# Fitting a minibinder to a CENP-V/GFA domain

How does a small helical protein cover greasy side chains without stranding the polar groups around them? That was the problem posed by a CENP-V/GFA domain-containing protein from Coniophora puteana, where the site mixed hydrophobic surface with charges and exposed loop backbone.

Target: MSTYKGSCLCQAVQYEITVPEGGQQSYTVCHCKDCQKWSGSAFTTNFVLPTSGMKLTKGTEGAEIKAYTVTKTTSGNALGRYFCGTCGSALYDKTAANDGIVILQTGTLDDAFDAVVHPTQEIFCLDRRAWLKPTDGLKQVEKMFDTGS

Starting binder, 74 residues: SEEMEKELEEIFEYLLEQMKEEGKKFVEQFREDLKKNPKFRENFMEQVKEQAPDGDLEALKQTALYMLALYLQH

Every structure and outcome here was a model prediction, not an experimental result.

## 1. K20→E and L70→M

This mutant was predicted to bind more weakly than the starting design, the initial running best. Binder E20 kept its backbone hydrogen bond with target A97 but brought negative charge near target D99. M70 retained leucine's packing and added target N46. Repulsion was a plausible cause, though the mutations were not separated.

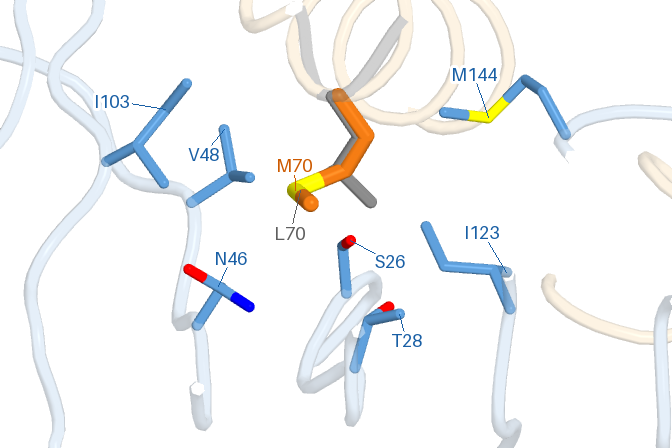
L70→M near target T28, N46, V48 and M144, with the old side chain gray, the new one orange and target residues blue. These views use one predicted model apiece and draw its polar contacts as dashes; a bond that most other predictions lack is treated as absent in the text.

## 2. M19→R

The binder with M19→R underperformed the running best in the model. Methionine had rested on target A97, whereas arginine hydrogen-bonded to A97 and N98. Neighboring binder K20 switched its backbone bond from target A97 to D99, suggesting that the new bonds cost the loop its original seating.

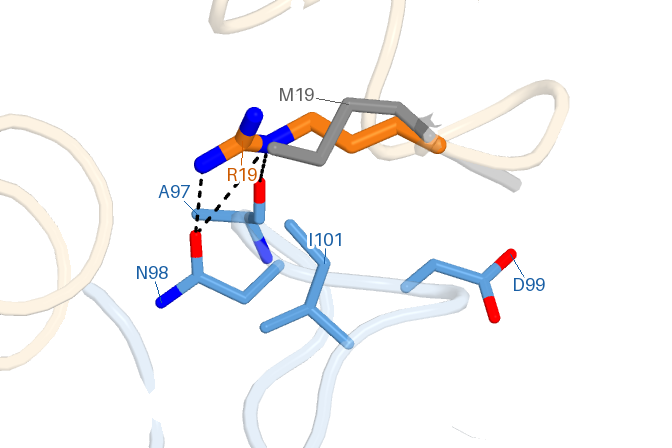
M19→R near target A97, N98 and I101, with the old binder laid onto the new pose.

## 3. Q47→K

For Q47→K, the computed verdict was neutral. In helix 3, lysine preserved the hydrogen bond to target Q121 but gave up contacts with target K139 and M144, which were apparently dispensable here.

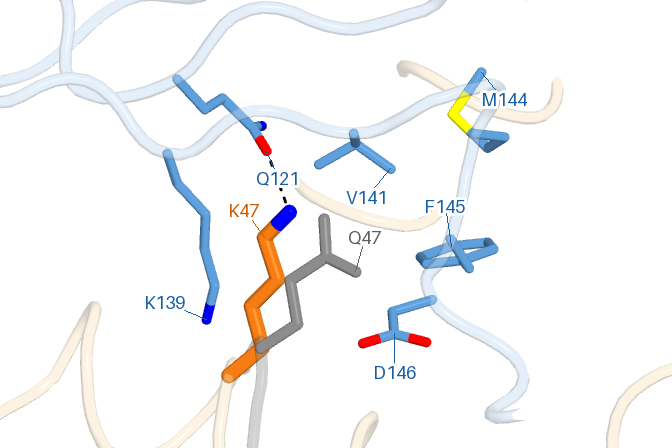
Q47→K beside target Q121, K139 and M144.

## 4. F30→L and Y71→F

This mutant's affinity was estimated to be close to that of the running best. Both positions still touched target F145, and F71 also kept target M144. Nonpolar contact seemed sufficient, even without the ring at 30 or the hydroxyl at 71.

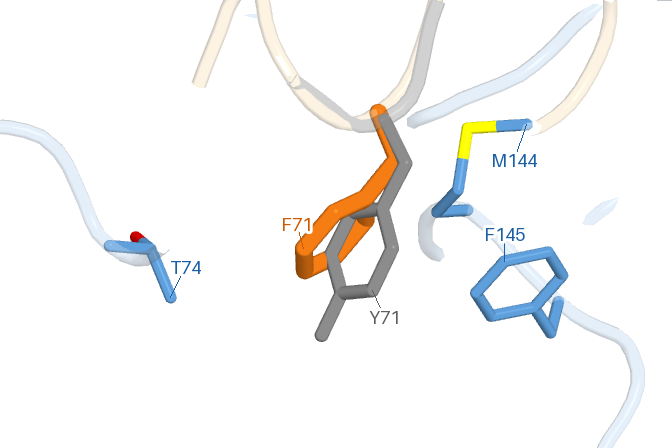
Y71→F beside target T74, M144 and F145.

## 5. F44→K

With F44→K, the binder was expected to bind less tightly. Lysine still met target F145 and added a bond to the M144 backbone, but its helix 3 neighbors N43 and Q47 lost bonds to target D146 and Q121. A charge probably suited this aromatic patch poorly.

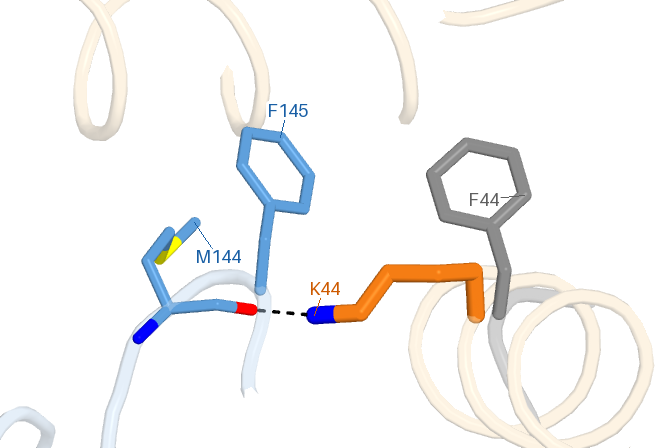
F44→K beside target M144 and F145.

## 6. D54→T

Relative to the running best, D54→T made a better predicted binder, and it was carried forward. Neither residue at this loop position touched the target consistently. Binder P53 and L65 gained contacts with target G23 and I101, so the benefit may have been indirect.

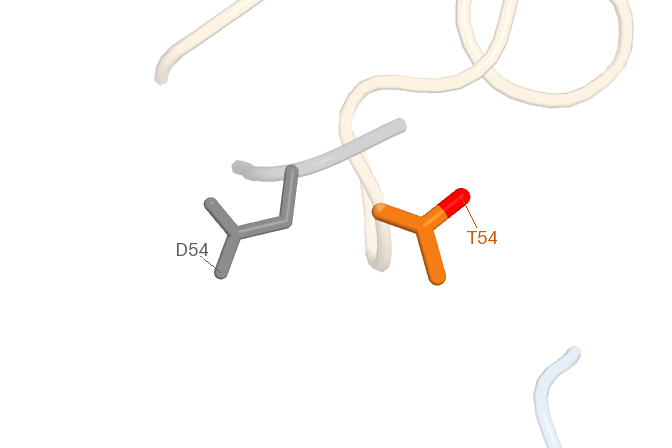
D54→T, with no target residue close enough to draw.

## 7. Y66→V

The Y66→V mutant was predicted to show weaker binding than the running best. In helix 4, tyrosine had leaned on target V48. Valine kept that contact and added target Q24, Q25 and S26, while binder Q47 lost its bond to target M144. The contacts offered no clear explanation.

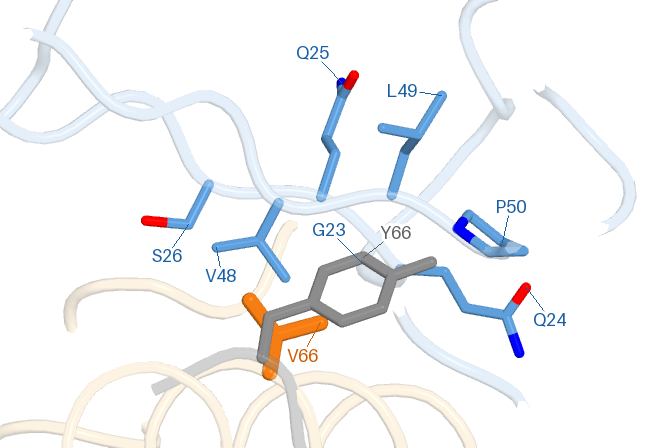
Y66→V near target Q24, Q25, S26 and V48.

## 8. N43→Y

The binder with N43→Y fell short of the running best in the prediction. Asparagine had hydrogen-bonded to the backbone of target D146. Tyrosine lay against F145 instead, and binder Q47 traded bonds to target Q121 and M144 for one to K139. The ring likely disturbed this polar network.

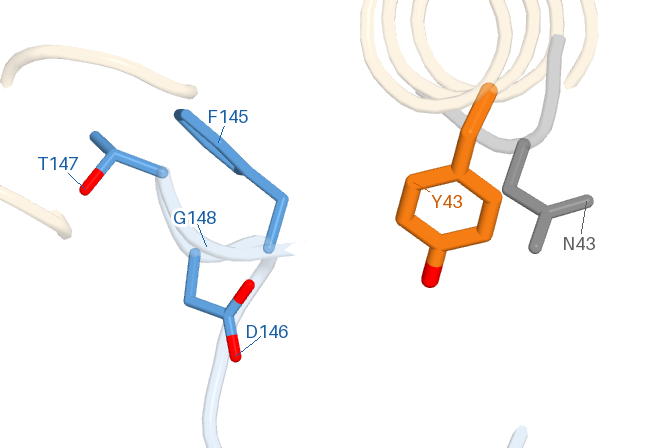
N43→Y beside target F145 and D146.

## 9. F30→N and L72→V

For this pair, the modelled verdict was unfavorable. Binder N30 only grazed target F145, where phenylalanine had packed. V72 kept target T95 and gained a backbone bond to S75, but lost N77 and A97. Reduced packing at either position could have been responsible.

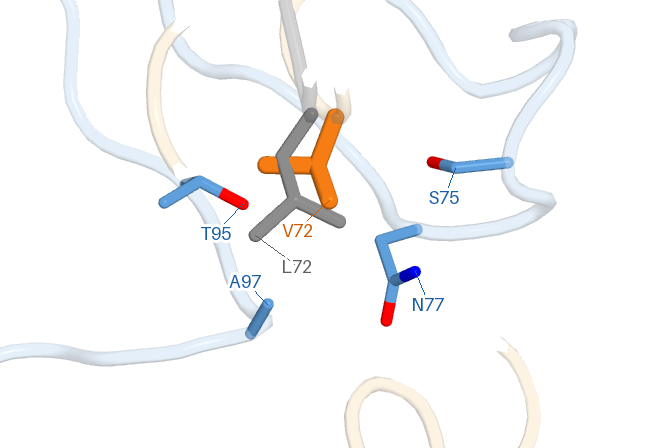
L72→V near target S75, N77, T95 and A97.

## 10. F26→Y and A69→G

This mutant's estimated affinity was lower than the running best's. The ring at binder position 26 moved from target S75 to G76, N77 and A97, and binder G23 lost its bond to N77. Glycine removed the methyl that had met target I101 and may have loosened helix 4. Neither mutation was tested alone.

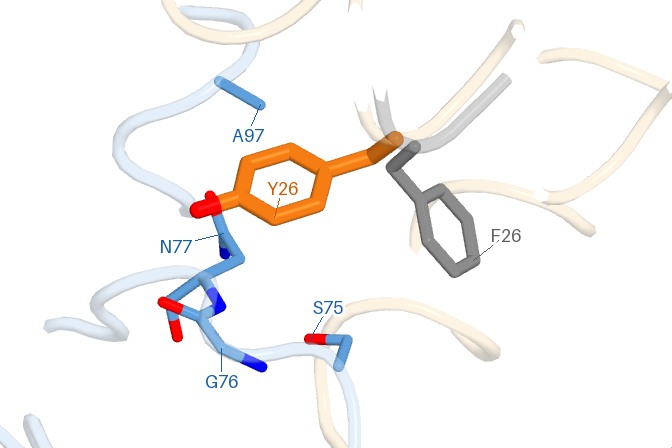
F26→Y near target S75, G76, N77 and A97.

## 11. K39→R and Q73→K

With these mutations, the binder was expected to bind more tightly, and both joined D54→T in the running best. R39 settled against target G148, which lysine had only brushed.

Binder K73 kept glutamine's packing against target L79 and I103, turned the hydrogen bond with D93 into a salt bridge, and bonded to N46. A greasy stem with a positive tip seemed to suit this spot despite nearby target R81, although R39 may have contributed too.

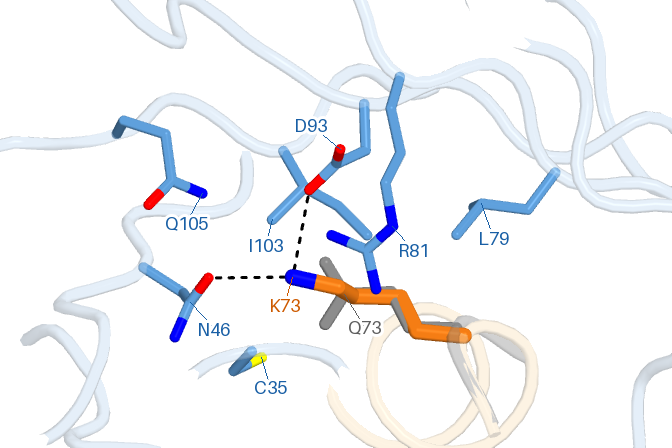
Q73→K among target N46, L79, R81, D93 and I103.

## 12. F44→I and P53→T

Together, these made a poorer predicted binder than the running best. Binder I44 still touched target F145, while T53 exchanged packing on target G23 for a hydrogen bond to its backbone and contact with G22. Binder N37 and N43 lost bonds to target T147 and D146. Losing either the aromatic ring or proline's rigidity might have mattered.

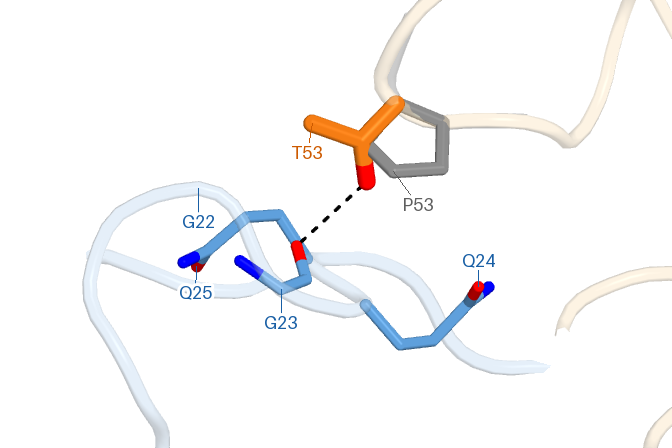
P53→T beside target G22, G23 and Q24.

## 13. L65→I and H74→Y

This mutant was predicted to bind on par with the running best. Binder I65 stayed on target I101. Terminal Y74 lost target C32 but retained F124 and the bonds to target T74, which used the binder's backbone and so presumably did not need histidine.

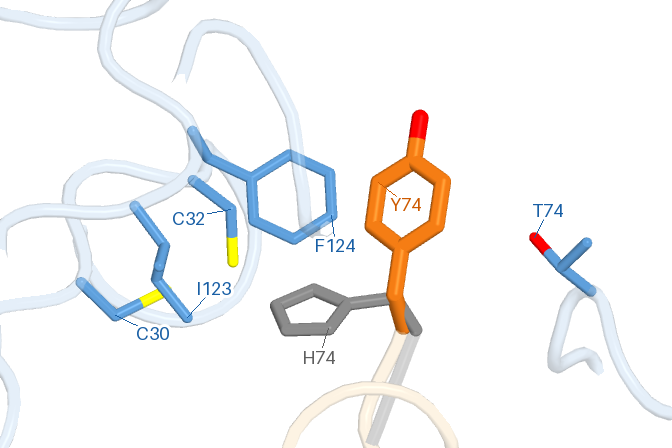
Binder H74→Y near target C32, T74 and F124.

## 14. E22→P

The binder with E22→P matched the running best in the model. In helix 2, glutamate had hardly reached the target, whereas proline nestled against target G76 and N77. Lost bonds to target D146 and T147 may have offset that gain.

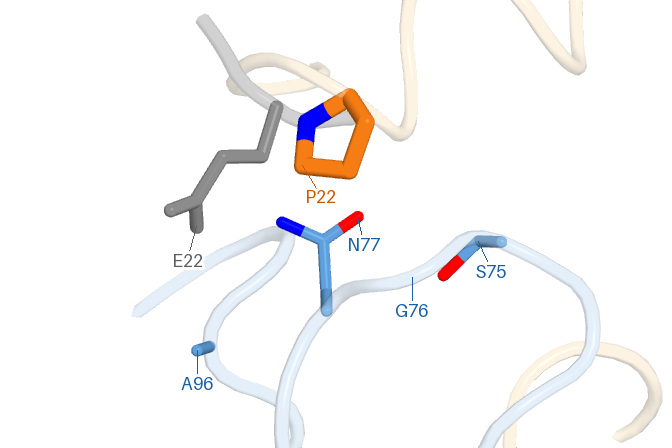
E22→P beside target G76, N77 and A96.

## 15. K20→T and Q51→L

The computed verdict on this pair was unfavorable. Binder T20 added bonds to the backbone of target A96 and A97 but surrendered lysine's salt bridge with D99. L51 stayed against target Q121 without glutamine's hydrogen bond to T120. Either polar loss could have explained the result.

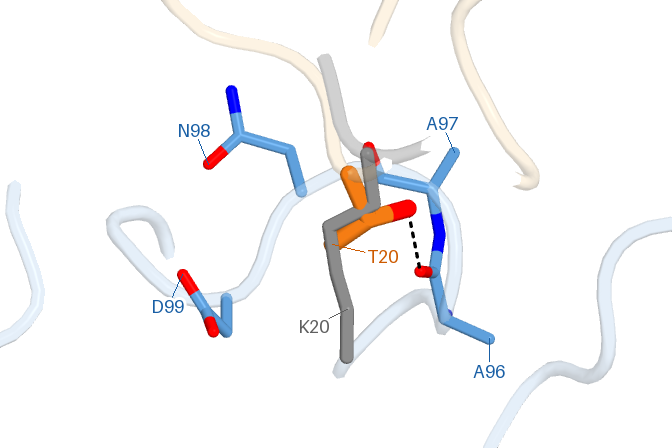
K20→T near target A96, A97 and D99.

## 16. L72→N

The L72→N mutant's affinity was estimated to be lower than the running best's. Leucine had rested on target T95, while asparagine hydrogen-bonded to target S75 and N77. Backbone bonds from binder Q18 and G23 also disappeared. The new polar contacts apparently could not repay those losses.

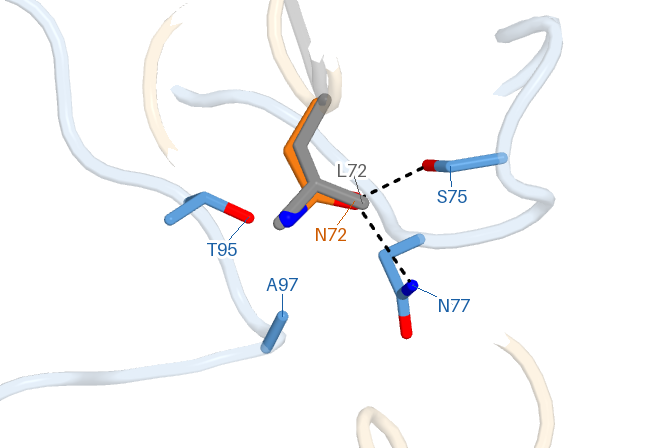
L72→N near target S75, N77 and T95.

## 17. Y66→V and L72→N

With both mutations, the binder was expected to bind far less tightly. Binder V66 kept target V48 and swapped Q24 for S26, while N72 left target T95 and bonded to S75. Each mutation had been unfavorable alone, and their costs appeared to accumulate.

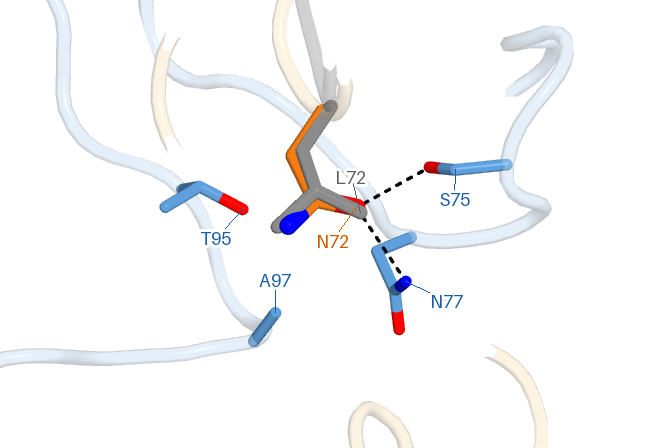
L72→N in the double mutant, near target S75, N77 and T95.

## What this target wants

The overall best carried K39→R, D54→T and Q73→K. It was predicted to bind better than the start, with a confidently modelled interface.

Final binder: SEEMEKELEEIFEYLLEQMKEEGKKFVEQFREDLKKNPRFRENFMEQVKEQAPTGDLEALKQTALYMLALYLKH

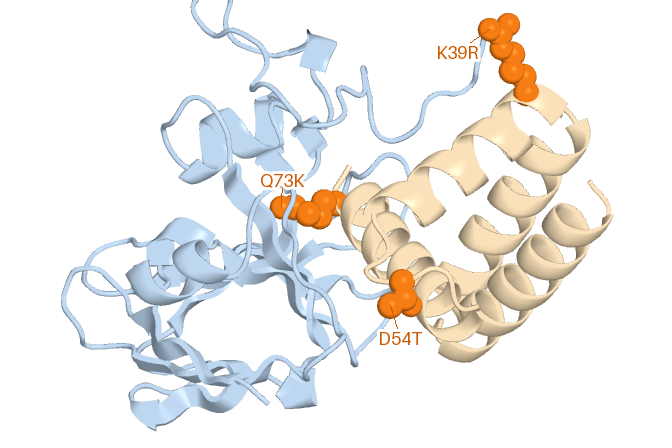
The final complex, with the target pale blue, the binder pale orange and side chains that differ from the start as orange spheres.

The predictions favored a largely hydrophobic helix 4 across the target's strands: binder Y66 and L70 on target V48, A69 on I101, and L72 on T95. Binder F30, F40, F44, M67 and Y71 surrounded target F145, with leucine at 30 and phenylalanine at 71 tolerated together.

Around that core, they favored binder K20 and K73 opposite target D99 and D93, and the amides of binder N43 and Q51 bonding to target D146 and T120. The gain with K73 was seen only alongside R39, while T54 helped without steady target contact.

They disfavored lysine at binder position 44, arginine at 19, tyrosine at 43, valine at 66 and asparagine at 72. New hydrogen bonds were generally a poor trade when they cost a hydrophobic side chain already seated on the target.